# Tuning a helical minibinder against a sigma-70 region 4 protein

The surface this binder covers runs along the target's helices, a long strip of hydrophobic side chains interspersed with lysines and acidic residues. The target is an RNA polymerase sigma-70 region 4 domain-containing protein from unclassified Candidatus Arthromitus, possibly just one domain of it.

Target sequence: MFDLESIKDLLEHIRFADLEIKSLMTLKERLGARALAITSNISERVSGSKDIDGVYSIVDEYVDLEKVIIDKSKGLLDDKKKAFDIINGLDDNMHRIVLIERYFNSEPWKSIAIHISRSEKRTRQIHDKAIKLCEIRRETDVRL

The minibinder has 67 residues, forming two helices joined by a loop.

Starting design: DDDDDDDDDDAIEYLLELMADLEEYMQDAIDDSDDSGYIFDIIIPDFMFLIYLYYIYQNYRRRRRRR

The two are predicted to dock like this:
């Protein structure tokens, strides 16, 4: 039970992590747009320091959010390293291709099936076997 | 010590501090990873943005001090 969740959880996390990071980048872009709007007002008019205080607050939030994005990106890189080592441990090229295409390239099943010249059903069977083999290798390494 | 006549001086110094903070986070990410290009691609737009704000405030400050 726990073995399948561990490996599959890692691979699913990788698949969706870019979307999560992109969503945070969109939020940051909105903060940047607000900071630019304030900065444009300062450039065009004579008025004083109140606008600068607003810029402080927004840029501070912008940088804090960027630190979160960096931390999540570091986590994604670490997870990709682990997943890539696990996948490269598999002996069968077809198993490695299907996992890389699915979880690193985010390809739909139909595209993967076309690439490997198999049916979608066969492609999913290859995937399921590849996942099982990853779990078996993880269990063997842990048992020492 | 010089007198800070303008909030623009404070803003400029604060932007430099934030840029230094981001450099530290970037260096940490590079130390943890072989794929520094990925981390650079995420961070570089933010450095460009902060640099742009810095030059706008620096230019505004300089124009005000020209008297």
């Amino acid at each position: 039970m726990f073995d399948l969740e561990s490996i599959k959880d890692l691979l699913e996390h990788i698949r969706f992590a870019d979307l999560e990071i992109k969503s945070l980048m969109t939020l940051k872009e909105r903060l940047g747009a607000r900071a630019l709007a304030i900065t444009s007002n300062i450039s065009e008019r004579v008025s004083g320091s109140k606008d600068i205080d607003g810029v402080y607050s927004i840029v501070d939030e912008y940088v804090d959010l960027e630190k979160v994005i960096i931390d999540k990106s570091k986590g994604l890189l670490d997870d990709k390293k682990k997943a890539f080592d696990i996948i490269n441990g598999l002996d069968d090229n077809m198993h490695r291709i299907v996992l890389i295409e699915r979880y690193f390239n985010s390809e739909p099943w139909k595209s993967i099936a076309i690439h490997i010249s198999r049916s979608e059903k066969r492609t999913r069977q290859i995937h399921d076997k590849a996942i099982k083999l990853c779990e078996i290798r993880r269990e063997t390494d842990v048992r020492l | 010590d010089d007198d800070d006549d303008d909030d623009d001086d404070d803003a400029i110094e604060y932007l430099l501090e934030l840029m230094a903070d981001l450099e530290e986070y970037m260096q940490d990410a590079i130390d943890d990873s072989d794929d520094s290009g990925y981390i650079f691609d995420i961070i570089i737009p933010d450095f460009m943005f902060l640099i742009y704000l810095y030059y706008i405030y620096q230019n505004y400050r300089r124009r005000r001090r020209r008297r």

Every structure and effect on binding here is computed by a model, not measured. Each trial mutates the binder and is compared with the running best, initially the starting design.

## Trial 1: Y14S+Y25E

Q: What happens when two first-helix tyrosines become smaller polar residues?

A: The variant scores far below the running best and has no reliable placement. Binder Y14 lay against target Y56 and hydrogen-bonded to D60, while binder Y25 covered target K67, I70 and D71. Losing that aromatic surface probably hurts, though neither mutation is tested alone.

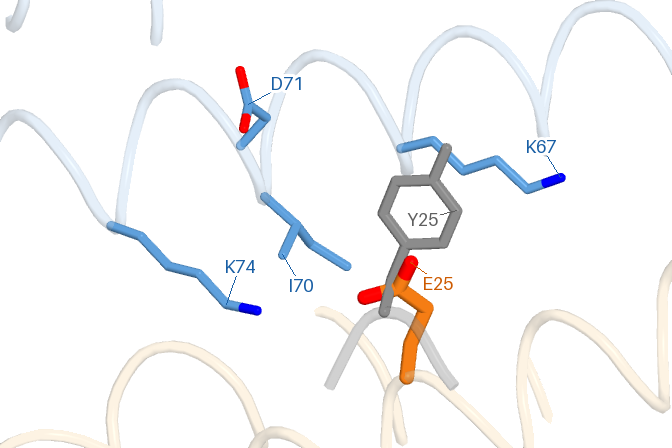
Y25E near target K67, I70, D71 and K74, with the old side chain gray, the new one orange and target residues blue. Here and below, any dashes link polar atoms that lie close in one sampled model; the description keeps to bonds found in a majority of the models.

## Trial 2: D46L

Q: How does leucine do in place of this second-helix aspartate?

A: It scores far below the running best, and the model cannot settle on a complex. Binder D46 sat near the like-charged target E66, but also formed a salt bridge with target K28 and a hydrogen bond with Y62. Leucine can make neither, which may explain the drop.

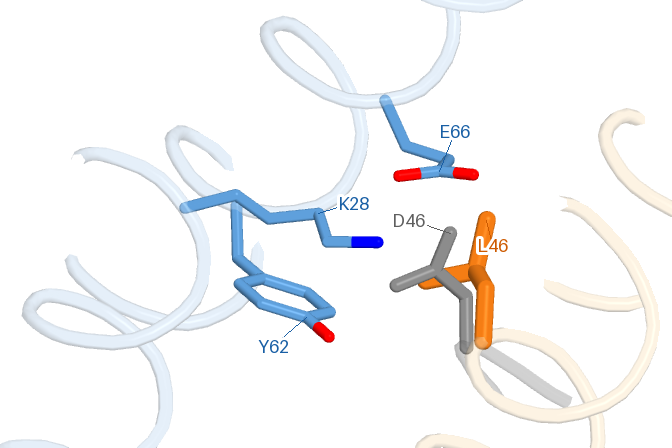
D46L beside target K28, Y62 and E66.

## Trial 3: L22M+Y52F

Q: What comes of one conservative mutation in each helix?

A: Together they score below the running best. Binder L22 touched target E66, and binder Y52 touched target L36. The variant's position is uncertain, so its contacts offer no explanation.

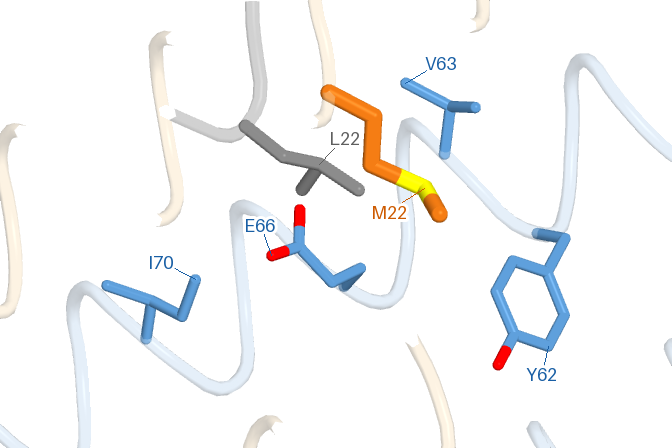
L22M among target Y62, V63, E66 and I70.

## Trial 4: F49Y+Y60N+R64D

Q: How does the second helix respond to these mutations?

A: The design scores far below the running best, with no dependable binding mode. Binder F49 nestled against target G32, L36 and Y62, binder Y60 met target I42, and binder R64 had no lasting contact. Burying a hydroxyl at 49 or removing the ring at 60 could each be costly.

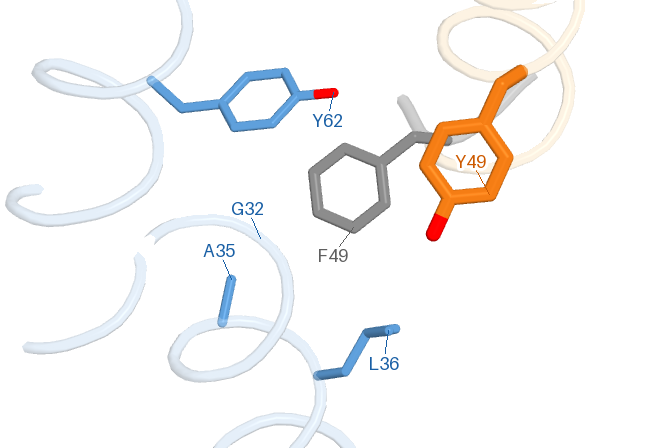
F49Y, laid onto the earlier design's pose, with target G32, A35, L36 and Y62.

## Trial 5: D4A+Y14H+D46S

Q: What about alanine near the N-terminus, histidine at 14 and serine at 46?

A: This combination scores above the running best and replaces it. Binder S46 hydrogen-bonds to target K28, Y62 and E66, trading aspartate's salt bridge for relief from a likely repulsion with E66. Binder H14 keeps a ring against target Y56 and hydrogen-bonds to both Y56 and D60. Position 4 stays off the interface. The gain cannot be assigned to any one mutation.

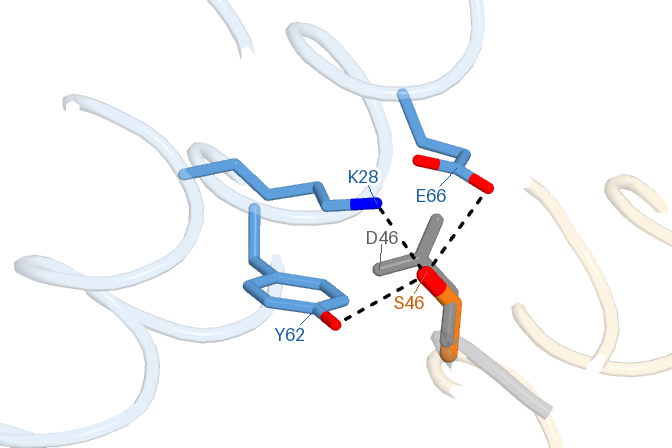
D46S with target K28, Y62 and E66.

## Trial 6: D21K+Y52F

Q: What if a first-helix charge is reversed and position 52 loses its hydroxyl?

A: The pair scores above the running best, and both mutations carry forward. Binder residue 21 gives up a salt bridge with target K67 and rests on V63 instead, which binder Y25 now also reaches. Binder F52 stays on target L36, a natural partner for a nonpolar ring. Y52F also appeared in trial 3, making L22M the likelier culprit there, although the background differs.

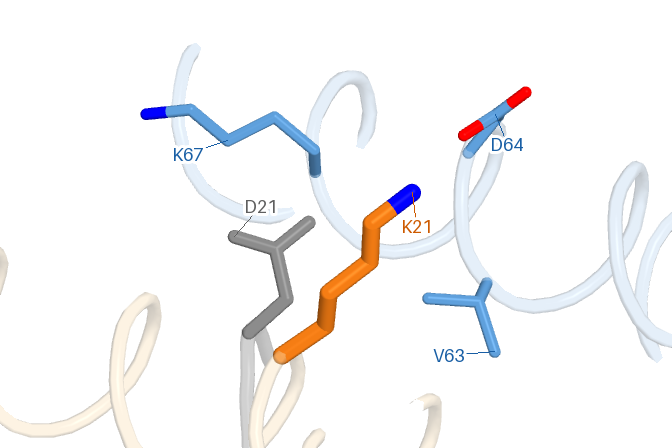
D21K near target V63, D64 and K67.

## Trial 7: L15W+D32Y+S46N

Q: How do larger side chains fare at these positions?

A: They score far below the running best and leave the complex ill-defined. Binder L15 and D32 only grazed target V59 and K74, respectively. Asparagine may not reproduce binder S46's hydrogen bonds, but the new aromatics could equally be responsible.

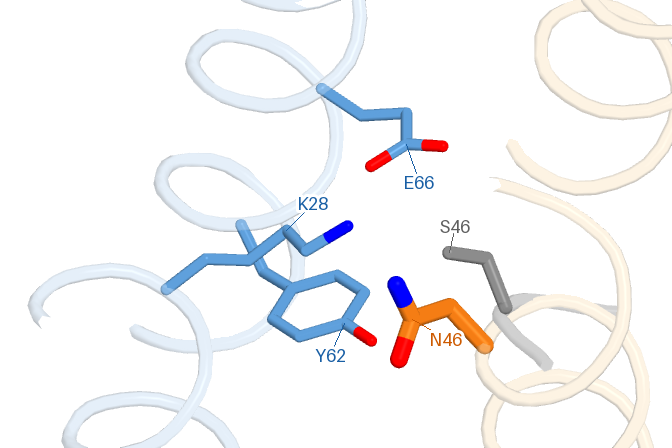
S46N beside target K28, Y62 and E66.

## Trial 8: D10F

Q: What does phenylalanine do early in the first helix?

A: It scores about level with the running best and is not kept. Binder D10 had no persistent contact, and F10 merely brushes target Y56, apparently too lightly to matter.

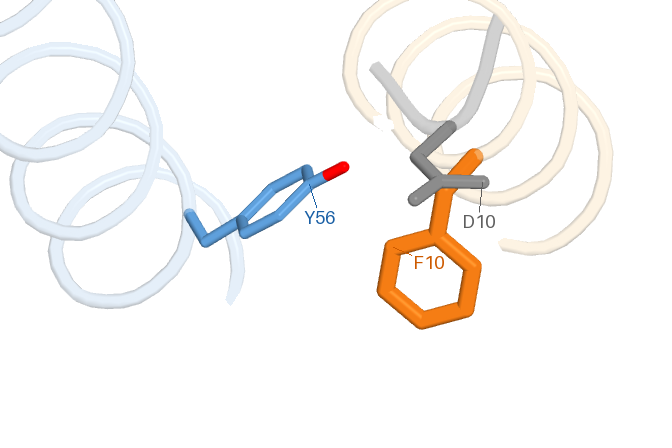
D10F near target Y56.

## Trial 9: A11L

Q: And leucine one position along?

A: A11L scores above the running best and takes its place. Binder A11 reached only target Y56, including a backbone hydrogen bond. Leucine spreads across target I52, V55 and Y56, and binder L15 now settles against target V59. The larger side chain probably fills a hydrophobic hollow that alanine left open.

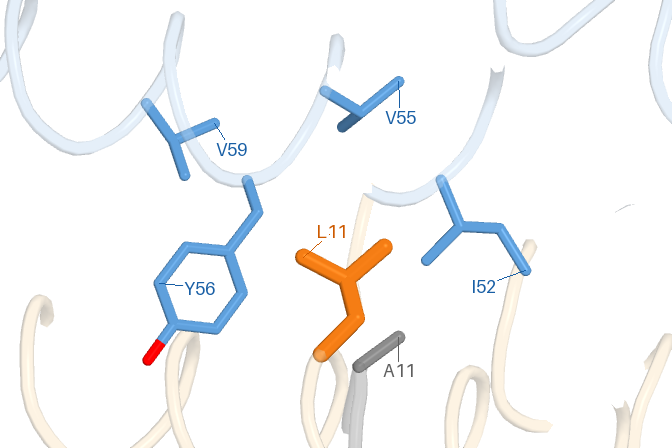
A11L among target I52, V55, Y56 and V59.

## Trial 10: S46K+F52V+I56N

Q: What follows from lysine, valine and asparagine along the second helix?

A: The result scores far below the running best, without a trustworthy placement. Lysine at binder 46 could crowd and repel target K28. Valine and asparagine offer less nonpolar surface where binder F52 and I56 met target L36 and T39. Any of these might contribute.

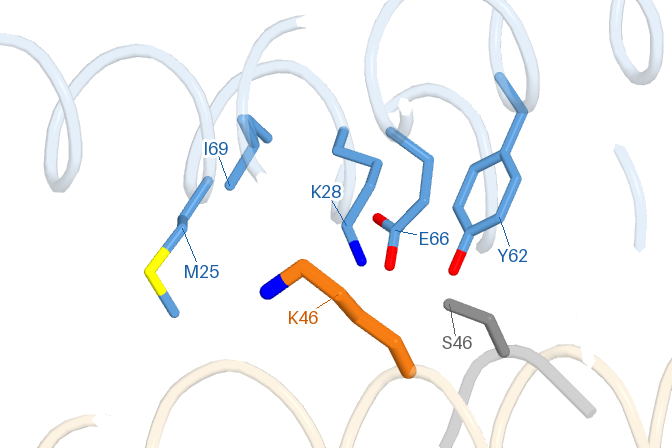
S46K with target M25, K28, Y62, E66 and I69.

## Trial 11: Y25V+D32A+R64K

Q: How does the binder take a smaller side chain at each of these sites?

A: It scores far below the running best. Binder Y25 spanned target V63, E66, K67 and I70, whereas valine reaches only K67 and I70. Binder residue 32 still skims target K74, and binder 64 remains uninvolved. Binder D7 and H14 lose contacts too. The missing ring is the likeliest cause, consistent with trial 1, but is not isolated.

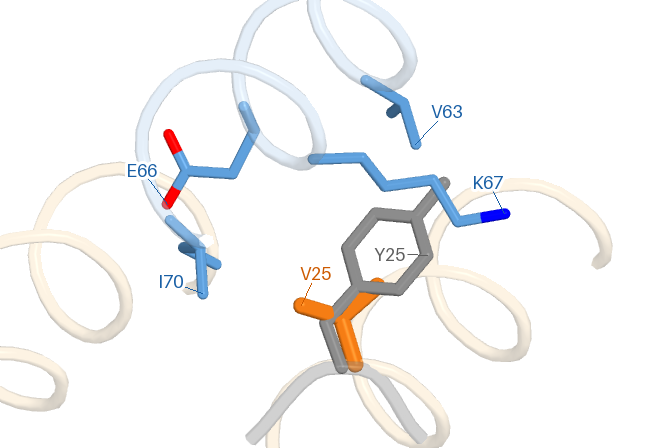
Y25V against target V63, E66, K67 and I70.

## Trial 12: Y60R

Q: What does arginine do late in the second helix?

A: It scores much the same as the running best, which stands. Both side chains lean on target I42, so arginine's carbon chain seems able to substitute for the ring.

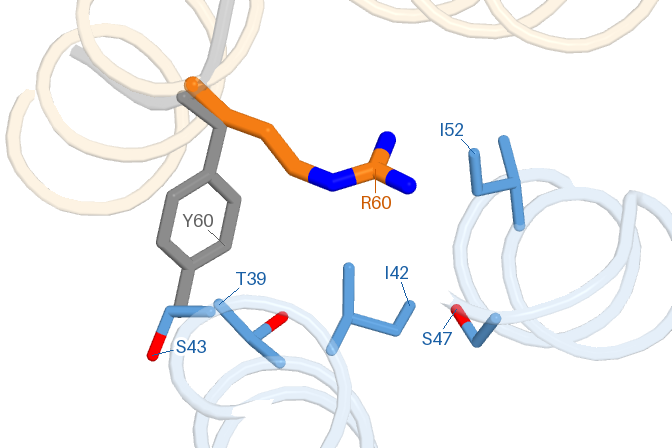
Y60R near target T39, I42, S43, S47 and I52.

## Trial 13: D10G

Q: What if position 10 has no side chain?

A: The variant roughly ties the running best and is set aside. Binder D10 made only glancing contact with target Y56. The backbone at binder G10 and L11 now hydrogen-bonds to that tyrosine while binder H14 stops doing so, perhaps an even trade.

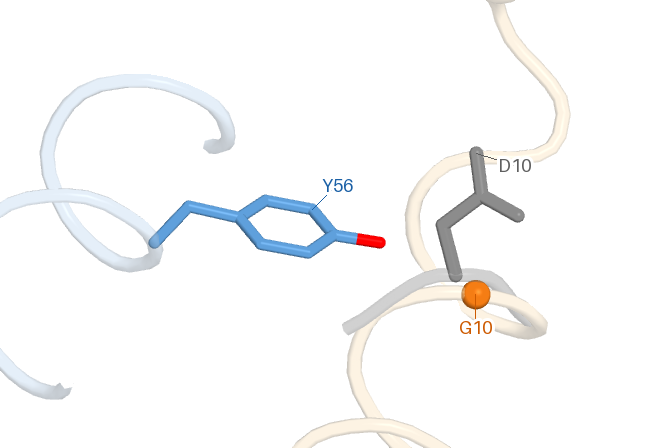
D10G next to target Y56.

## Trial 14: S46I

Q: How does isoleucine compare with serine at 46?

A: It scores far below the running best, and no convincing complex emerges. Its branched, nonpolar side chain cannot replace serine's hydrogen bonds to target K28, Y62 and E66. As with leucine, this single mutation suggests that the site disfavors greasy bulk.

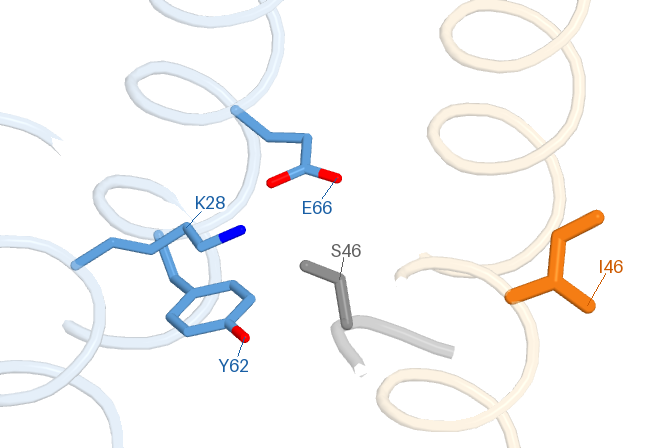
S46I, laid onto the earlier design's pose, with target K28, Y62 and E66.

## Trial 15: I39L

Q: What happens when the branch point moves on this second-helix side chain?

A: The design scores on a par with the running best and is not adopted. Either isomer gives target I70 a hydrophobic partner. Binder Y25 and I42 lose touch with target I70, at no evident cost.

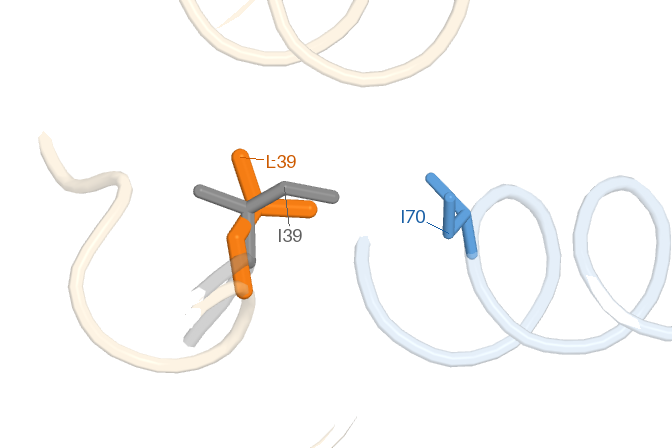
I39L against target I70.

## Trial 16: D10M+I43E+I56M

Q: What do two methionines and a glutamate bring?

A: They score far below the running best, with the binder's placement unresolved. Binder I43 lay against target E66, so glutamate there could be repelled. Methionine may also fit target T39 differently from binder I56. Position 10, beside target Y56, has tolerated other mutations and seems less suspect.

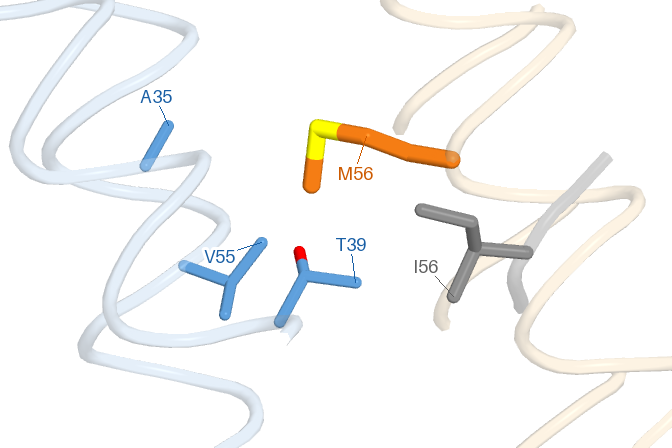
I56M near target A35, T39 and V55.

## Trial 17: D8N+L18K+I43L

Q: How does lysine at 18 fare alongside two milder mutations?

A: The set scores about even with the running best, which is retained. Binder K18 keeps leucine's contacts with target V59 and V63 and adds a salt bridge to D60. Binder L43 adds target I70 to its E66 contact, and binder N8, like D8, just grazes target I52. Binder F49 loses target V59, so gains and losses may cancel.

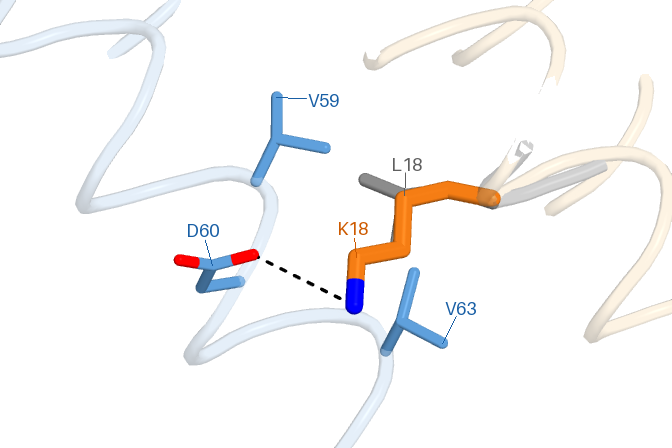
L18K with target V59, D60 and V63.

## Trial 18: D7N+S46P

Q: What about a neutral residue at 7 and proline at 46?

A: This pair scores below the running best. Binder N7 removes a like charge near target D53, but its contact with target S49 and I52 fades. Binder P46 touches target Y62 and E66 without serine's hydrogen bonds and may strain the helix. Binder Y25 also loses contacts, and the cause remains uncertain.

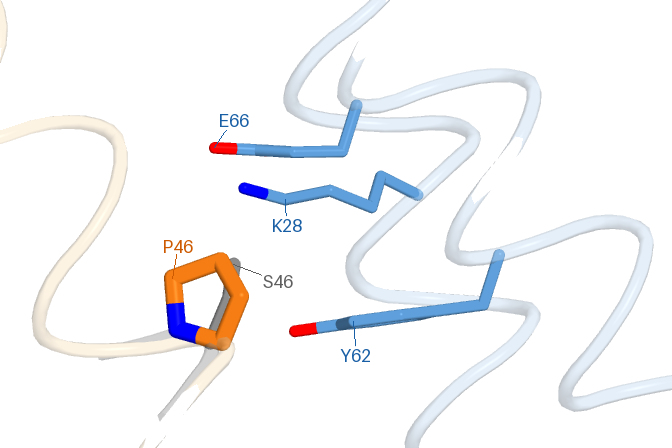
S46P beside target K28, Y62 and E66.

## Trial 19: I44Q+Y60R

Q: How does arginine at 60 do when paired with glutamine at 44?

A: The variant scores close to the running best and does not displace it. Binder residue 44 stays clear of the target. Binder R60 keeps target I42 and adds a hydrogen bond to S47, with no apparent net benefit.

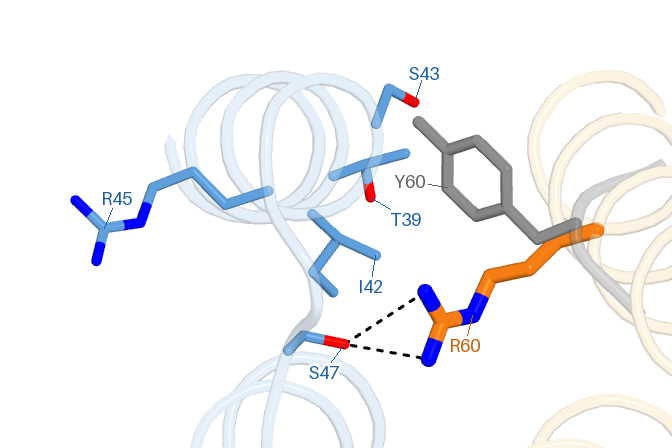
Y60R near target T39, I42, S43, R45 and S47.

## The final design: D4A+A11L+Y14H+D21K+D46S+Y52F

The overall best comes from trial 9. It scores far above the starting design and has a confidently predicted interface.

Final sequence: DDDADDDDDDLIEHLLELMAKLEEYMQDAIDDSDDSGYIFDIIIPSFMFLIFLYYIYQNYRRRRRRR

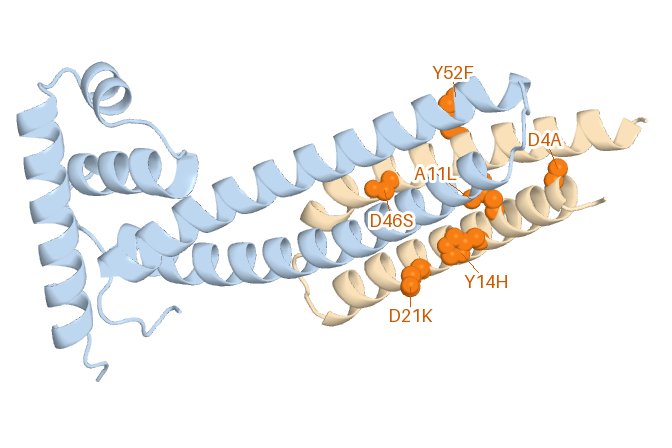
The final complex, with the target pale blue, the binder pale orange and side chains that differ from the start as orange spheres.

## What this target wants from a binder

On the binder's first helix, the predictions favor leucine at 11, against target I52, V55 and Y56, the only gain traced to a single mutation. With less certainty, they favor a hydrogen-bonding ring at binder 14, facing target Y56 and D60, and a broad aromatic at binder 25, covering target V63 through I70.

On the second helix, they favor serine at binder 46, a small, neutral hydrogen-bonding partner for target K28, Y62 and E66. Around it, nonpolar binder residues 39, 42, 43, 49, 52, 53 and 56 cover the strip that includes target L36, T39 and I70. Binder positions 10 and 60 appear more forgiving.

The predictions argue most clearly against bulky hydrophobic residues at binder 46. Combined mutations also suggest avoiding asparagine, lysine or proline there, smaller side chains at 25, and an acid at 43 facing target E66.